The target was ATP synthase mitochondrial F1 complex assembly factor 1.

Target sequence: MSDPAAFESRLEKRSEFRKQPVGHSRQGDFIKCVEQKTDALGKQSVNRGFTKDKTLSSIFNIEMVKEKTAEEIKQIWQQYFAAKDTVYAVIPAEKFDLIWNRAQSCPTFLCALPRREGYEFFVGQWTGTELHFTALINIQTRGEAAASQLILYHYPELKEEKGIVLMTAEMDSTFLNVAEAQCIANQVQLFYATDRKEIYGLVETFNLRPNEFKYMSVIAELEQSGLGAELKCAQNQNKT

Starting minibinder sequence: NNEEFERDLSEAEEKFERDLEEAIRRGSENLPEDIQEAEEDFMDRLLMIAKKYVGRAVRAIKSGQLREPGQ

In silico complex, binder last:
Amino acid sequence: MSDPAAFESRLEKRSEFRKQPVGHSRQGDFIKCVEQKTDALGKQSVNRGFTKDKTLSSIFNIEMVKEKTAEEIKQIWQQYFAAKDTVYAVIPAEKFDLIWNRAQSCPTFLCALPRREGYEFFVGQWTGTELHFTALINIQTRGEAAASQLILYHYPELKEEKGIVLMTAEMDSTFLNVAEAQCIANQVQLFYATDRKEIYGLVETFNLRPNEFKYMSVIAELEQSGLGAELKCAQNQNKT
Amino acid sequence: NNEEFERDLSEAEEKFERDLEEAIRRGSENLPEDIQEAEEDFMDRLLMIAKKYVGRAVRAIKSGQLREPGQ
Repeated sequence: MSDPAAFESRLEKRSEFRKQPVGHSRQGDFIKCVEQKTDALGKQSVNRGFTKDKTLSSIFNIEMVKEKTAEEIKQIWQQYFAAKDTVYAVIPAEKFDLIWNRAQSCPTFLCALPRREGYEFFVGQWTGTELHFTALINIQTRGEAAASQLILYHYPELKEEKGIVLMTAEMDSTFLNVAEAQCIANQVQLFYATDRKEIYGLVETFNLRPNEFKYMSVIAELEQSGLGAELKCAQNQNKT
Repeated sequence: NNEEFERDLSEAEEKFERDLEEAIRRGSENLPEDIQEAEEDFMDRLLMIAKKYVGRAVRAIKSGQLREPGQ
């Protein structure tokens, strides 16, 4: 009496019970694996929205800012981006050196955005000073053709002279809003810019000991840190 | 469209199906935990596949091989 269709139905019903807000995305991922090809194809056309060669000089007159103090530059960066709908930061040189050294050894990691039913995973890849993210589902449907959906641009041009690194982002707004991109950027800081070895240890395991990696350890750390709580609150407010 | 990618994904899905079938065949009082473990293992496998292919996707974009629509 082993009926594959009945087996699949029981698994799907059990997965639905586990979709309560428990901080993981297993049930949603199964449904997405079955149903996602059409959505991924429909979003392929938006990869043209990113700036080619987004350099610091395309944002700032670098010669003029070299006359200013680090604090003045920080205020200019913050004021420039405060009116814009994007992610920005000013990173101290020592913190960026830590991030940079770790990115060379461990260039790939994941971030998790809370959704109504669990989490949506994004996988990030460092290339030079850029950190590129795309959703796990985009990789599942497109493999090597998966376009970036968020890029974090880091500008170390002033690091030696001013002790700061400037950061901003571009995102594909059909996949991510600014609050979600900010959450991802905060998770990068949590995992790469930490003094706590157990937190960076998750990044090391992912890159260097993949057979030991458990994604639930990342979820547990995100919930303990509180990253994403603001996103969960906003999504729950849109519930009936 | 990538034959290697599709093979890697299919292997992970088949492993997951086998793990689920084995958990149900055992039928132990621990079935809910066995299913959860299989699901978690499957997600970890998907993330390892994603790690492999996101690196290739970004390198291909930076090399100019895949990024230009209309080529």

The structures and binding effects described here, however plausible, were computed rather than measured.

## Candidate 1

With Gln36→Tyr and Lys51→Phe in helix 2 of the binder, predicted affinity fell far below that of the parent sequence, here the starting design. Gln36 had made no stable target contact, whereas Lys51 had rested against target Thr108 and Phe206 and hydrogen-bonded to the backbone of Phe206 and Asn207. A phenyl ring cannot donate such bonds, which may explain the loss, but the variant could not be placed reliably and neither mutation was tested alone.

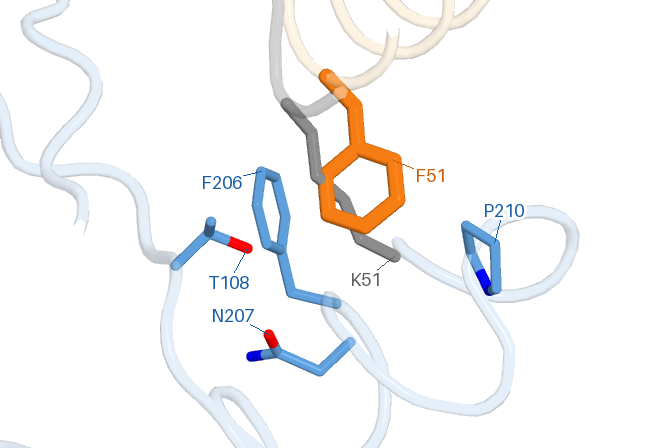
Lys51→Phe beside target Thr108, Phe206 and Asn207, with the old side chain gray, the new one orange and target residues blue. Each close-up shows one of several predicted models, with close polar atoms joined by dashes; some don't hold up in repeat predictions, and the text doesn't count them.

## Candidate 2

For Lys62→Asn, late in helix 2, predicted affinity was compromised. Lysine had contacted target Thr127 and formed a salt bridge with Glu130. The shorter, neutral asparagine hydrogen-bonded to Thr127 but could not replace the charge pair. The binder also shifted, and its Lys51 lost the bonds to the target backbone, so the cost may have extended beyond the mutated site.

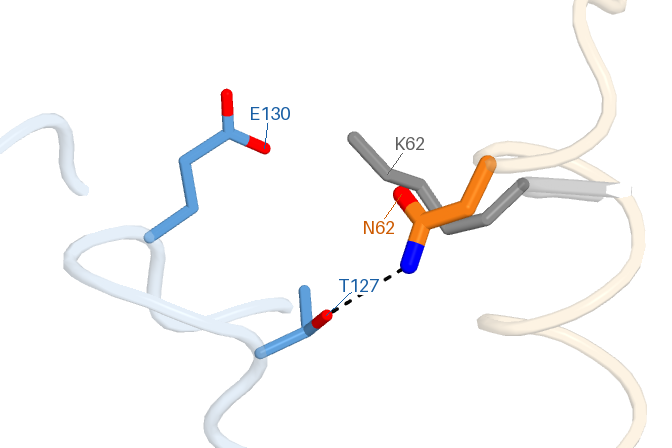
Lys62→Asn with target Thr127 and Glu130.

## Candidate 3

The modelled binding of the helix 2 variant Met48→Gln paralleled that of the parent sequence. Methionine had lain against target Phe206, Pro210 and Phe213; glutamine kept only Pro210 and hydrogen-bonded to its backbone. In the shifted pose, binder Asn2 bonded to the backbone of target Arg142 and Glu144, while binder Ala57 and Val58 lost some packing. Polar gains may have offset nonpolar losses, and the mutation was not kept.

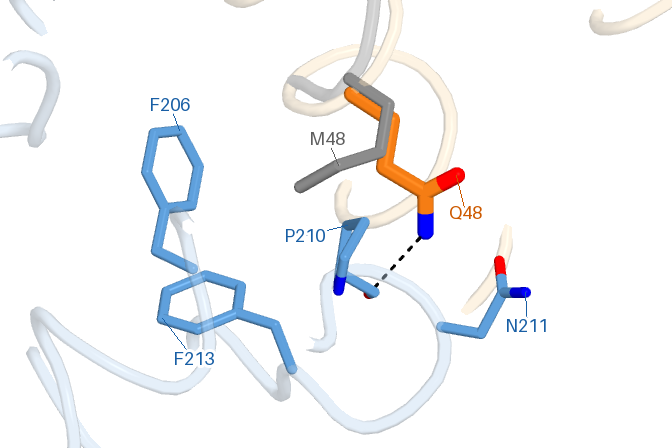
Met48→Gln with target Phe206, Pro210 and Phe213.

## Candidate 4

When Phe5→Val was applied to helix 1, binding was predicted to weaken greatly. The aromatic ring had covered target Ile139, Gln140 and Gly143, whereas valine reached only Gly143. Binder Leu9 gained contact with target Gln140, and binder Ala57 parted from target Glu144. Valine's short reach may have mattered, as may its β-branching, which is generally unfavorable in helices.

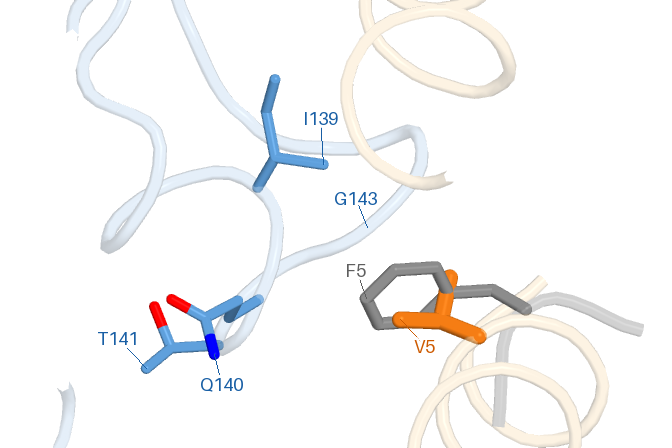
Phe5→Val with target Ile139, Gln140 and Gly143.

## Candidate 5

The next mutation was Glu17→Arg in helix 1, and predicted binding held. Neither side chain engaged the target consistently, which probably explains why a charge reversal made so little difference. The parent sequence was retained.

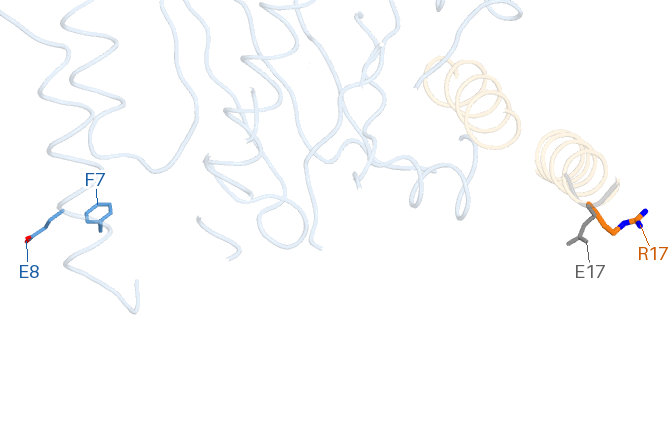
Glu17→Arg with target Phe7 and Glu8.

## Candidate 6

The affinity of the helix 2 variant combining Ala50→Met and Ala57→Ser was estimated to be far lower than that of the parent sequence. Binder Ala50 had sat against target Ile139, and Ala57 against target Glu144. Methionine may have been too large for the space at position 50, but no dependable model of the complex emerged, and a contribution from serine could not be excluded.

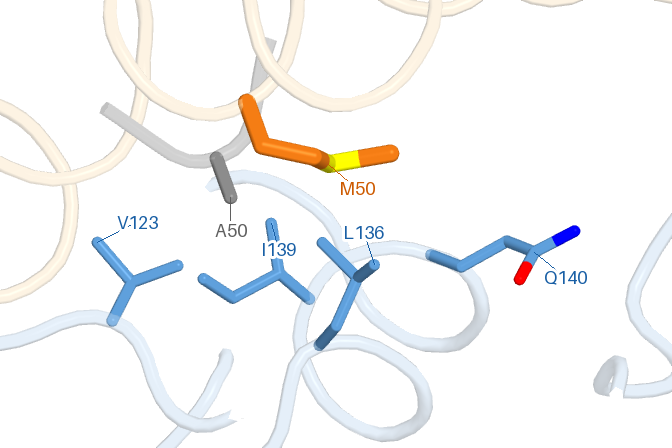
Ala50→Met with target Val123, Leu136 and Ile139.

## Candidate 7

With Leu47→Tyr in helix 2, computed affinity decreased sharply relative to the parent sequence. Leucine had occupied a hydrophobic patch formed by target Leu110, Leu136 and Tyr215. The variant's binding mode was uncertain, so the cause can only be inferred: a larger, rigid ring could crowd this patch, and burying a hydroxyl without a partner is costly.

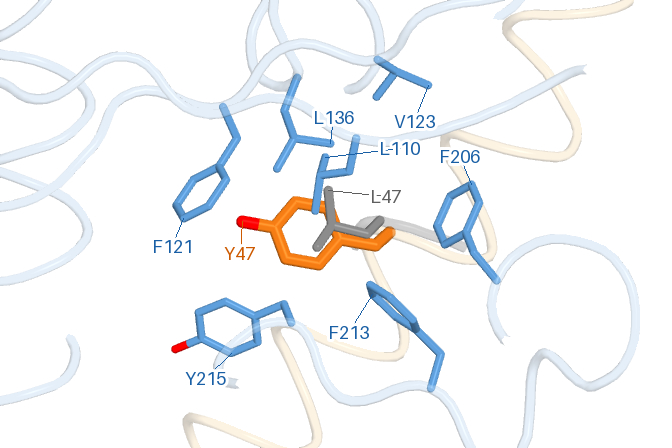
Leu47→Tyr among target residues including Leu110, Leu136 and Tyr215.

## Candidate 8

For Glu40→Asn in helix 2, predicted affinity improved. Glutamate had leaned on target Tyr215 and Met216 without forming a salt bridge. Asparagine gave up Met216 but stayed against Tyr215 and added a hydrogen bond to it. A compact, neutral amide seemed to suit this site better than a charge with no partner on the target. This candidate became the parent sequence.

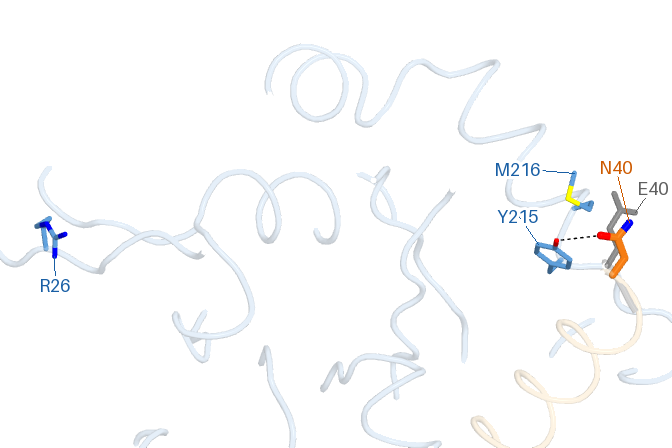
Glu40→Asn with target Arg26, Tyr215 and Met216.

## Candidate 9

The helix 1 variant Leu9→Tyr roughly matched the new parent sequence in modelled binding. Leucine had only grazed target Gln140, while tyrosine lay against it and formed a hydrogen bond. However, binder Leu46 lost its own contact with Gln140, suggesting an exchange of interactions with little net gain. Leu9 was retained.

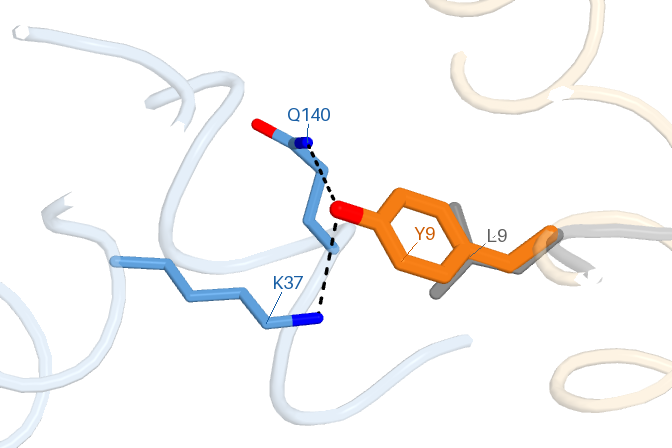
Leu9→Tyr with target Lys37 and Gln140, the old binder overlaid on the new pose.

## Candidate 10

When Pro69→Lys was applied to the binder's C-terminal loop, binding was expected to persist essentially unchanged. Proline had lacked a stable target contact; lysine reached target Asp53 and formed a salt bridge as the pose shifted. A charge pair on a potentially mobile tail may barely repay the cost of ordering that tail. The mutation was not carried forward.

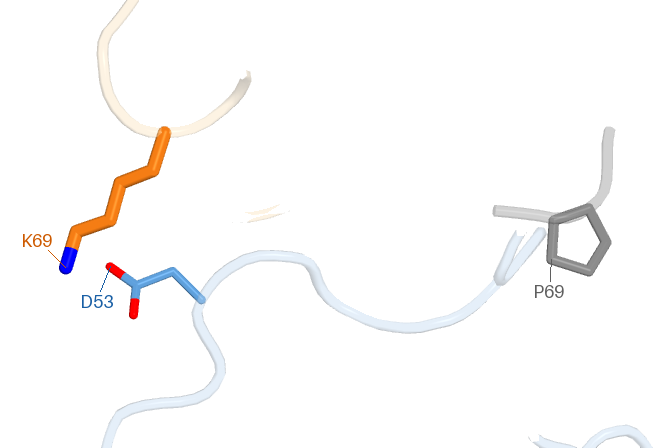
Pro69→Lys with target Asp53, the old binder overlaid on the new pose.

## Candidate 11

The mutation examined next was Val54→Ala in helix 2, and predicted binding worsened. Valine had fitted against target Val123, Gln125 and Ile139. Alanine's methyl group scarcely reached these residues, and the binder moved on the target. The smaller side chain probably left this partly hydrophobic site underfilled.

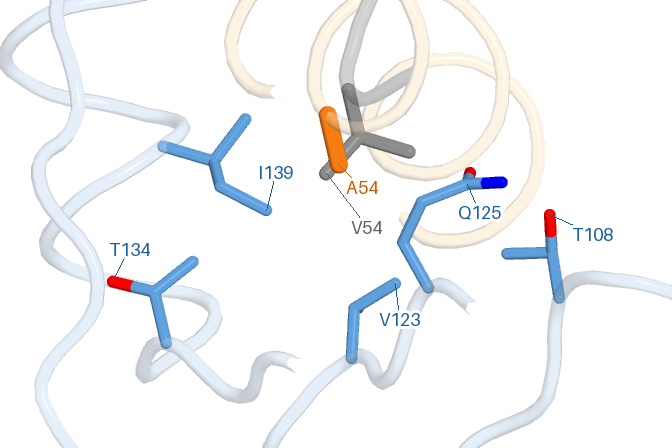
Val54→Ala with target Val123, Gln125 and Ile139.

## Candidate 12

The affinity of the helix 2 variant carrying Asn40→Glu and Ala50→Val was estimated to be far below that of the parent sequence. The reversion at position 40 removed its hydrogen bond to target Tyr215, while Val50 touched target Val123 as well as Ile139.

The pose shifted: binder Met48 left target Phe206 and Phe213, and binder Lys51 lost its bond to the Phe206 backbone. New contacts, including a salt bridge from binder Asp44 to target Lys214, apparently did not compensate. Bulk at position 50 may have displaced the helix, although its effect was not separated from that of the reversion.

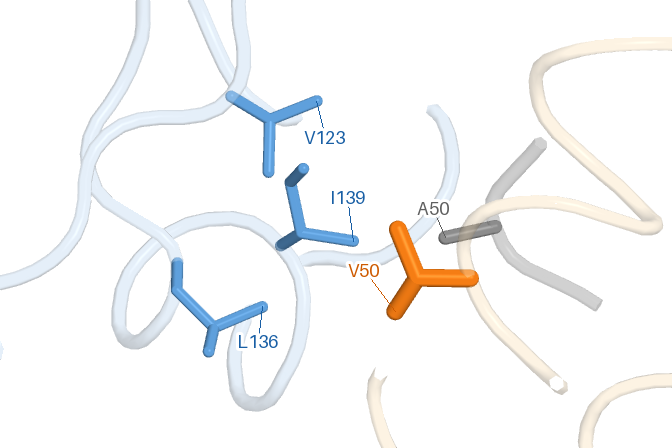
Ala50→Val with target Val123, Leu136 and Ile139.

## Candidate 13

With Phe16→Asp in helix 1 and Ile35→Glu in helix 2, predicted affinity dropped steeply relative to the parent sequence. Neither original residue had a persistent target contact, and the variant could not be positioned with confidence, so interface contacts did not explain the result. Replacing hydrophobic side chains with acids may instead have disrupted the binder's own fold.

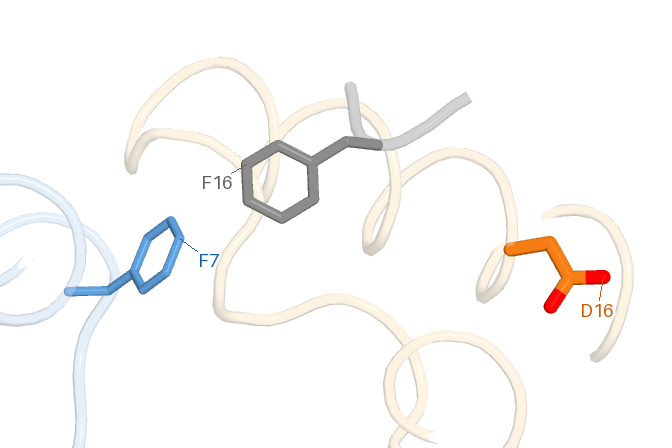
Phe16→Asp with target Phe7, the variant overlaid on the earlier design's pose.

## Candidate 14

For Phe5→Leu in helix 1 together with Val54→Ile in helix 2, predicted affinity improved. Isoleucine kept valine's contacts with target Val123, Gln125 and Ile139, and its extra carbon may have filled the site more fully, consistent with the loss seen for alanine.

Binder Leu5 only brushed the target surface that phenylalanine had covered, and binder Leu46 lost contact with target Gln140. Extensive packing at position 5 thus appeared dispensable here, and leucine may suit the helix better than valine had. Neither mutation could be credited alone, and both joined Asn40 in the parent sequence.

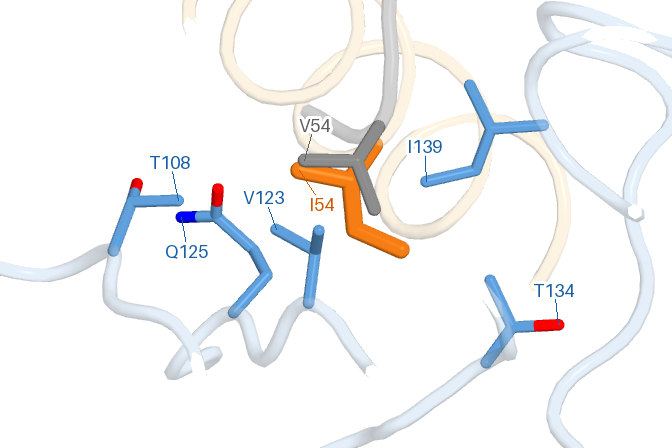
Val54→Ile with target Val123, Gln125 and Ile139.

## Candidate 15

The helix 2 variant with Ile54→Val and Arg56→Val greatly underperformed the parent sequence in modelled binding. Val54 retained target Val123 and Ile139 but lost Gln125. Val56 still touched target Glu144, though without arginine's complementary charge. As the pose shifted, binder Lys51 separated from target Thr108, and binder Tyr53 from target Gly143. Reduced filling, lost charge and poorer helix formation were all possible causes.

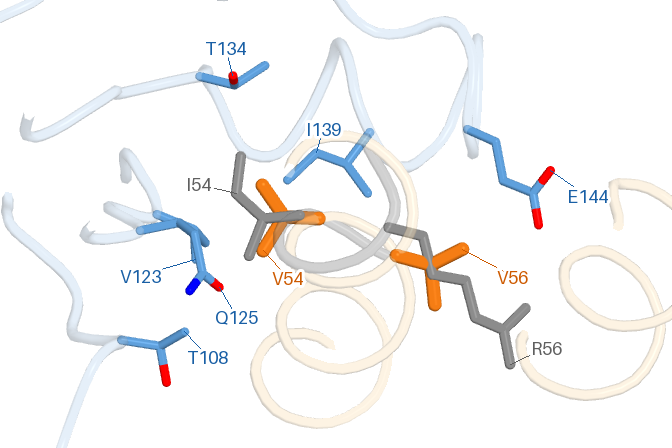
Ile54→Val and Arg56→Val with target Val123, Gln125, Ile139 and Glu144.

## Candidate 16

When Leu31→Gln and Asp44→Gln were applied to helix 2, binding was predicted to weaken severely. Gln44 preserved aspartate's contact with target Lys214 and its bond to the Tyr215 backbone, and added a bond to the Phe213 backbone. Binder Arg56 also gained a salt bridge with target Glu144.

However, binder Asp41 lost its salt bridge with target Lys214, and binder Met48 lost target Phe213. Removing an acid beside that lysine may have been costly. Position 31 had no steady target contact in either form, but losing its leucine could have affected the fold.

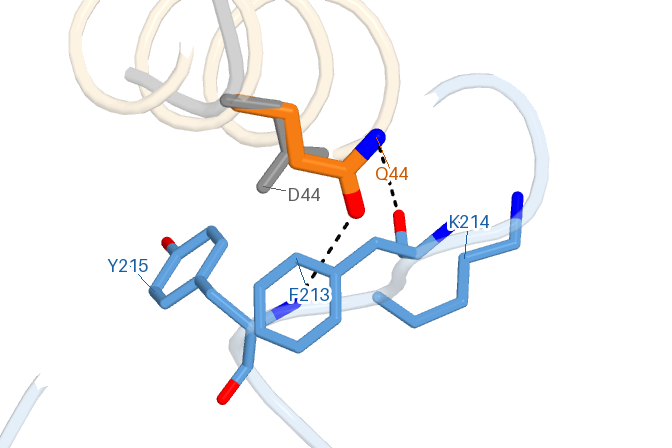
Asp44→Gln with target Phe213, Lys214 and Tyr215.

## Candidate 17

Here the mutation was Arg67→Pro, at the end of helix 2, and computed binding held. Neither residue made lasting contact with the target. Proline usually disrupts helices, but there was probably little to disturb so near the terminus. The parent sequence stayed unchanged.

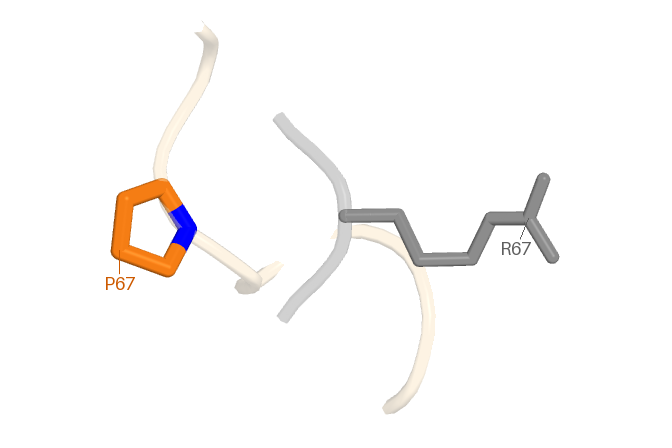
Arg67→Pro with the old binder overlaid on the new pose and no target residue near enough to draw.

## Candidate 18

The affinity of the helix 2 variant Ile61→Gln was estimated to be close to that of the parent sequence. Isoleucine had skimmed target Ala146, Ala147 and Ser148. In a shifted pose, glutamine settled against Ser148 and hydrogen-bonded to its side chain and backbone. These bonds may merely have replaced bonds to water, and the mutation was not adopted.

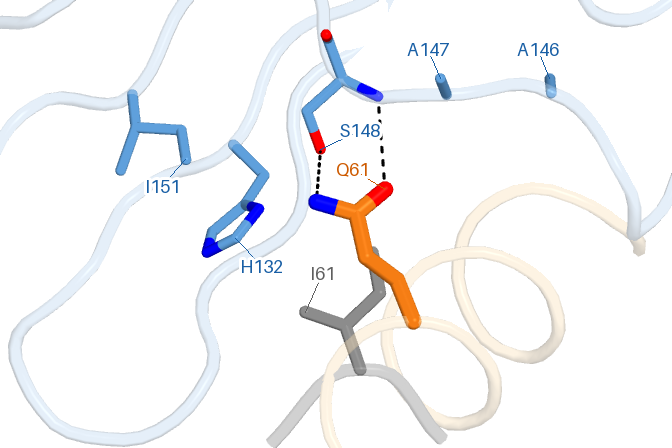
Ile61→Gln with target Ala146, Ala147 and Ser148.

## Final design and target preferences

The best design was candidate 14, carrying Phe5→Leu, Glu40→Asn and Val54→Ile. Its predicted binding was far better than that of the starting design, and its interface was modelled with confidence.

Final sequence: NNEELERDLSEAEEKFERDLEEAIRRGSENLPEDIQEAENDFMDRLLMIAKKYIGRAVRAIKSGQLREPGQ

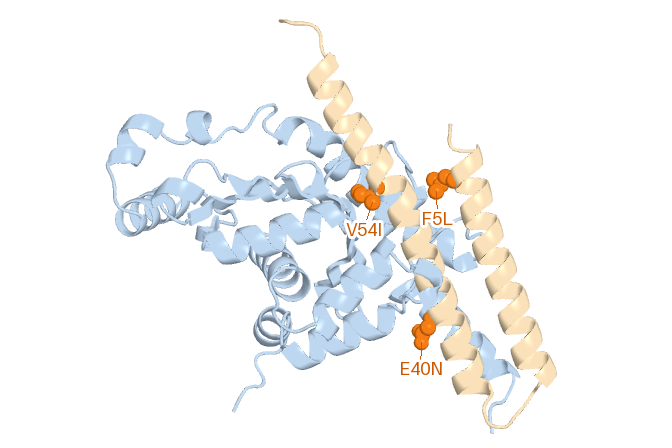
The final complex, with the target pale blue, the binder pale orange and side chains that differ from the start shown as orange spheres.

The predictions favored an interface carried by binder helix 2, with closely sized nonpolar residues at its center. These were Met43 against target Phe121 and Tyr215, Leu47 against target Leu110, Leu136 and Tyr215, a small Ala50 against target Ile139, and Ile54 against target Val123, Gln125 and Ile139. Binder position 48 accepted methionine or glutamine. On helix 1, position 5 accommodated phenylalanine or, alongside Ile54, leucine.

Around this center, the models favored a neutral amide at binder position 40 for target Tyr215, and acids at 41 and 44 beside target Lys214. They also retained basic binder residues: Lys51 for the target backbone at Phe206 and Asn207, Arg56 near target Glu144, and Lys62 for target Glu130.

In the binder, the predictions argued against valine at 5, tyrosine at 47, alanine at 54 and asparagine at 62. Paired mutations suggested, less directly, avoiding bulk at 50, an aromatic ring at 51 and charges in place of Phe16 and Ile35. Extra polar contacts at positions 9, 61 and 69 brought no clear predicted gain, leaving the fit of helix 2 and its existing polar partners as the main features to preserve.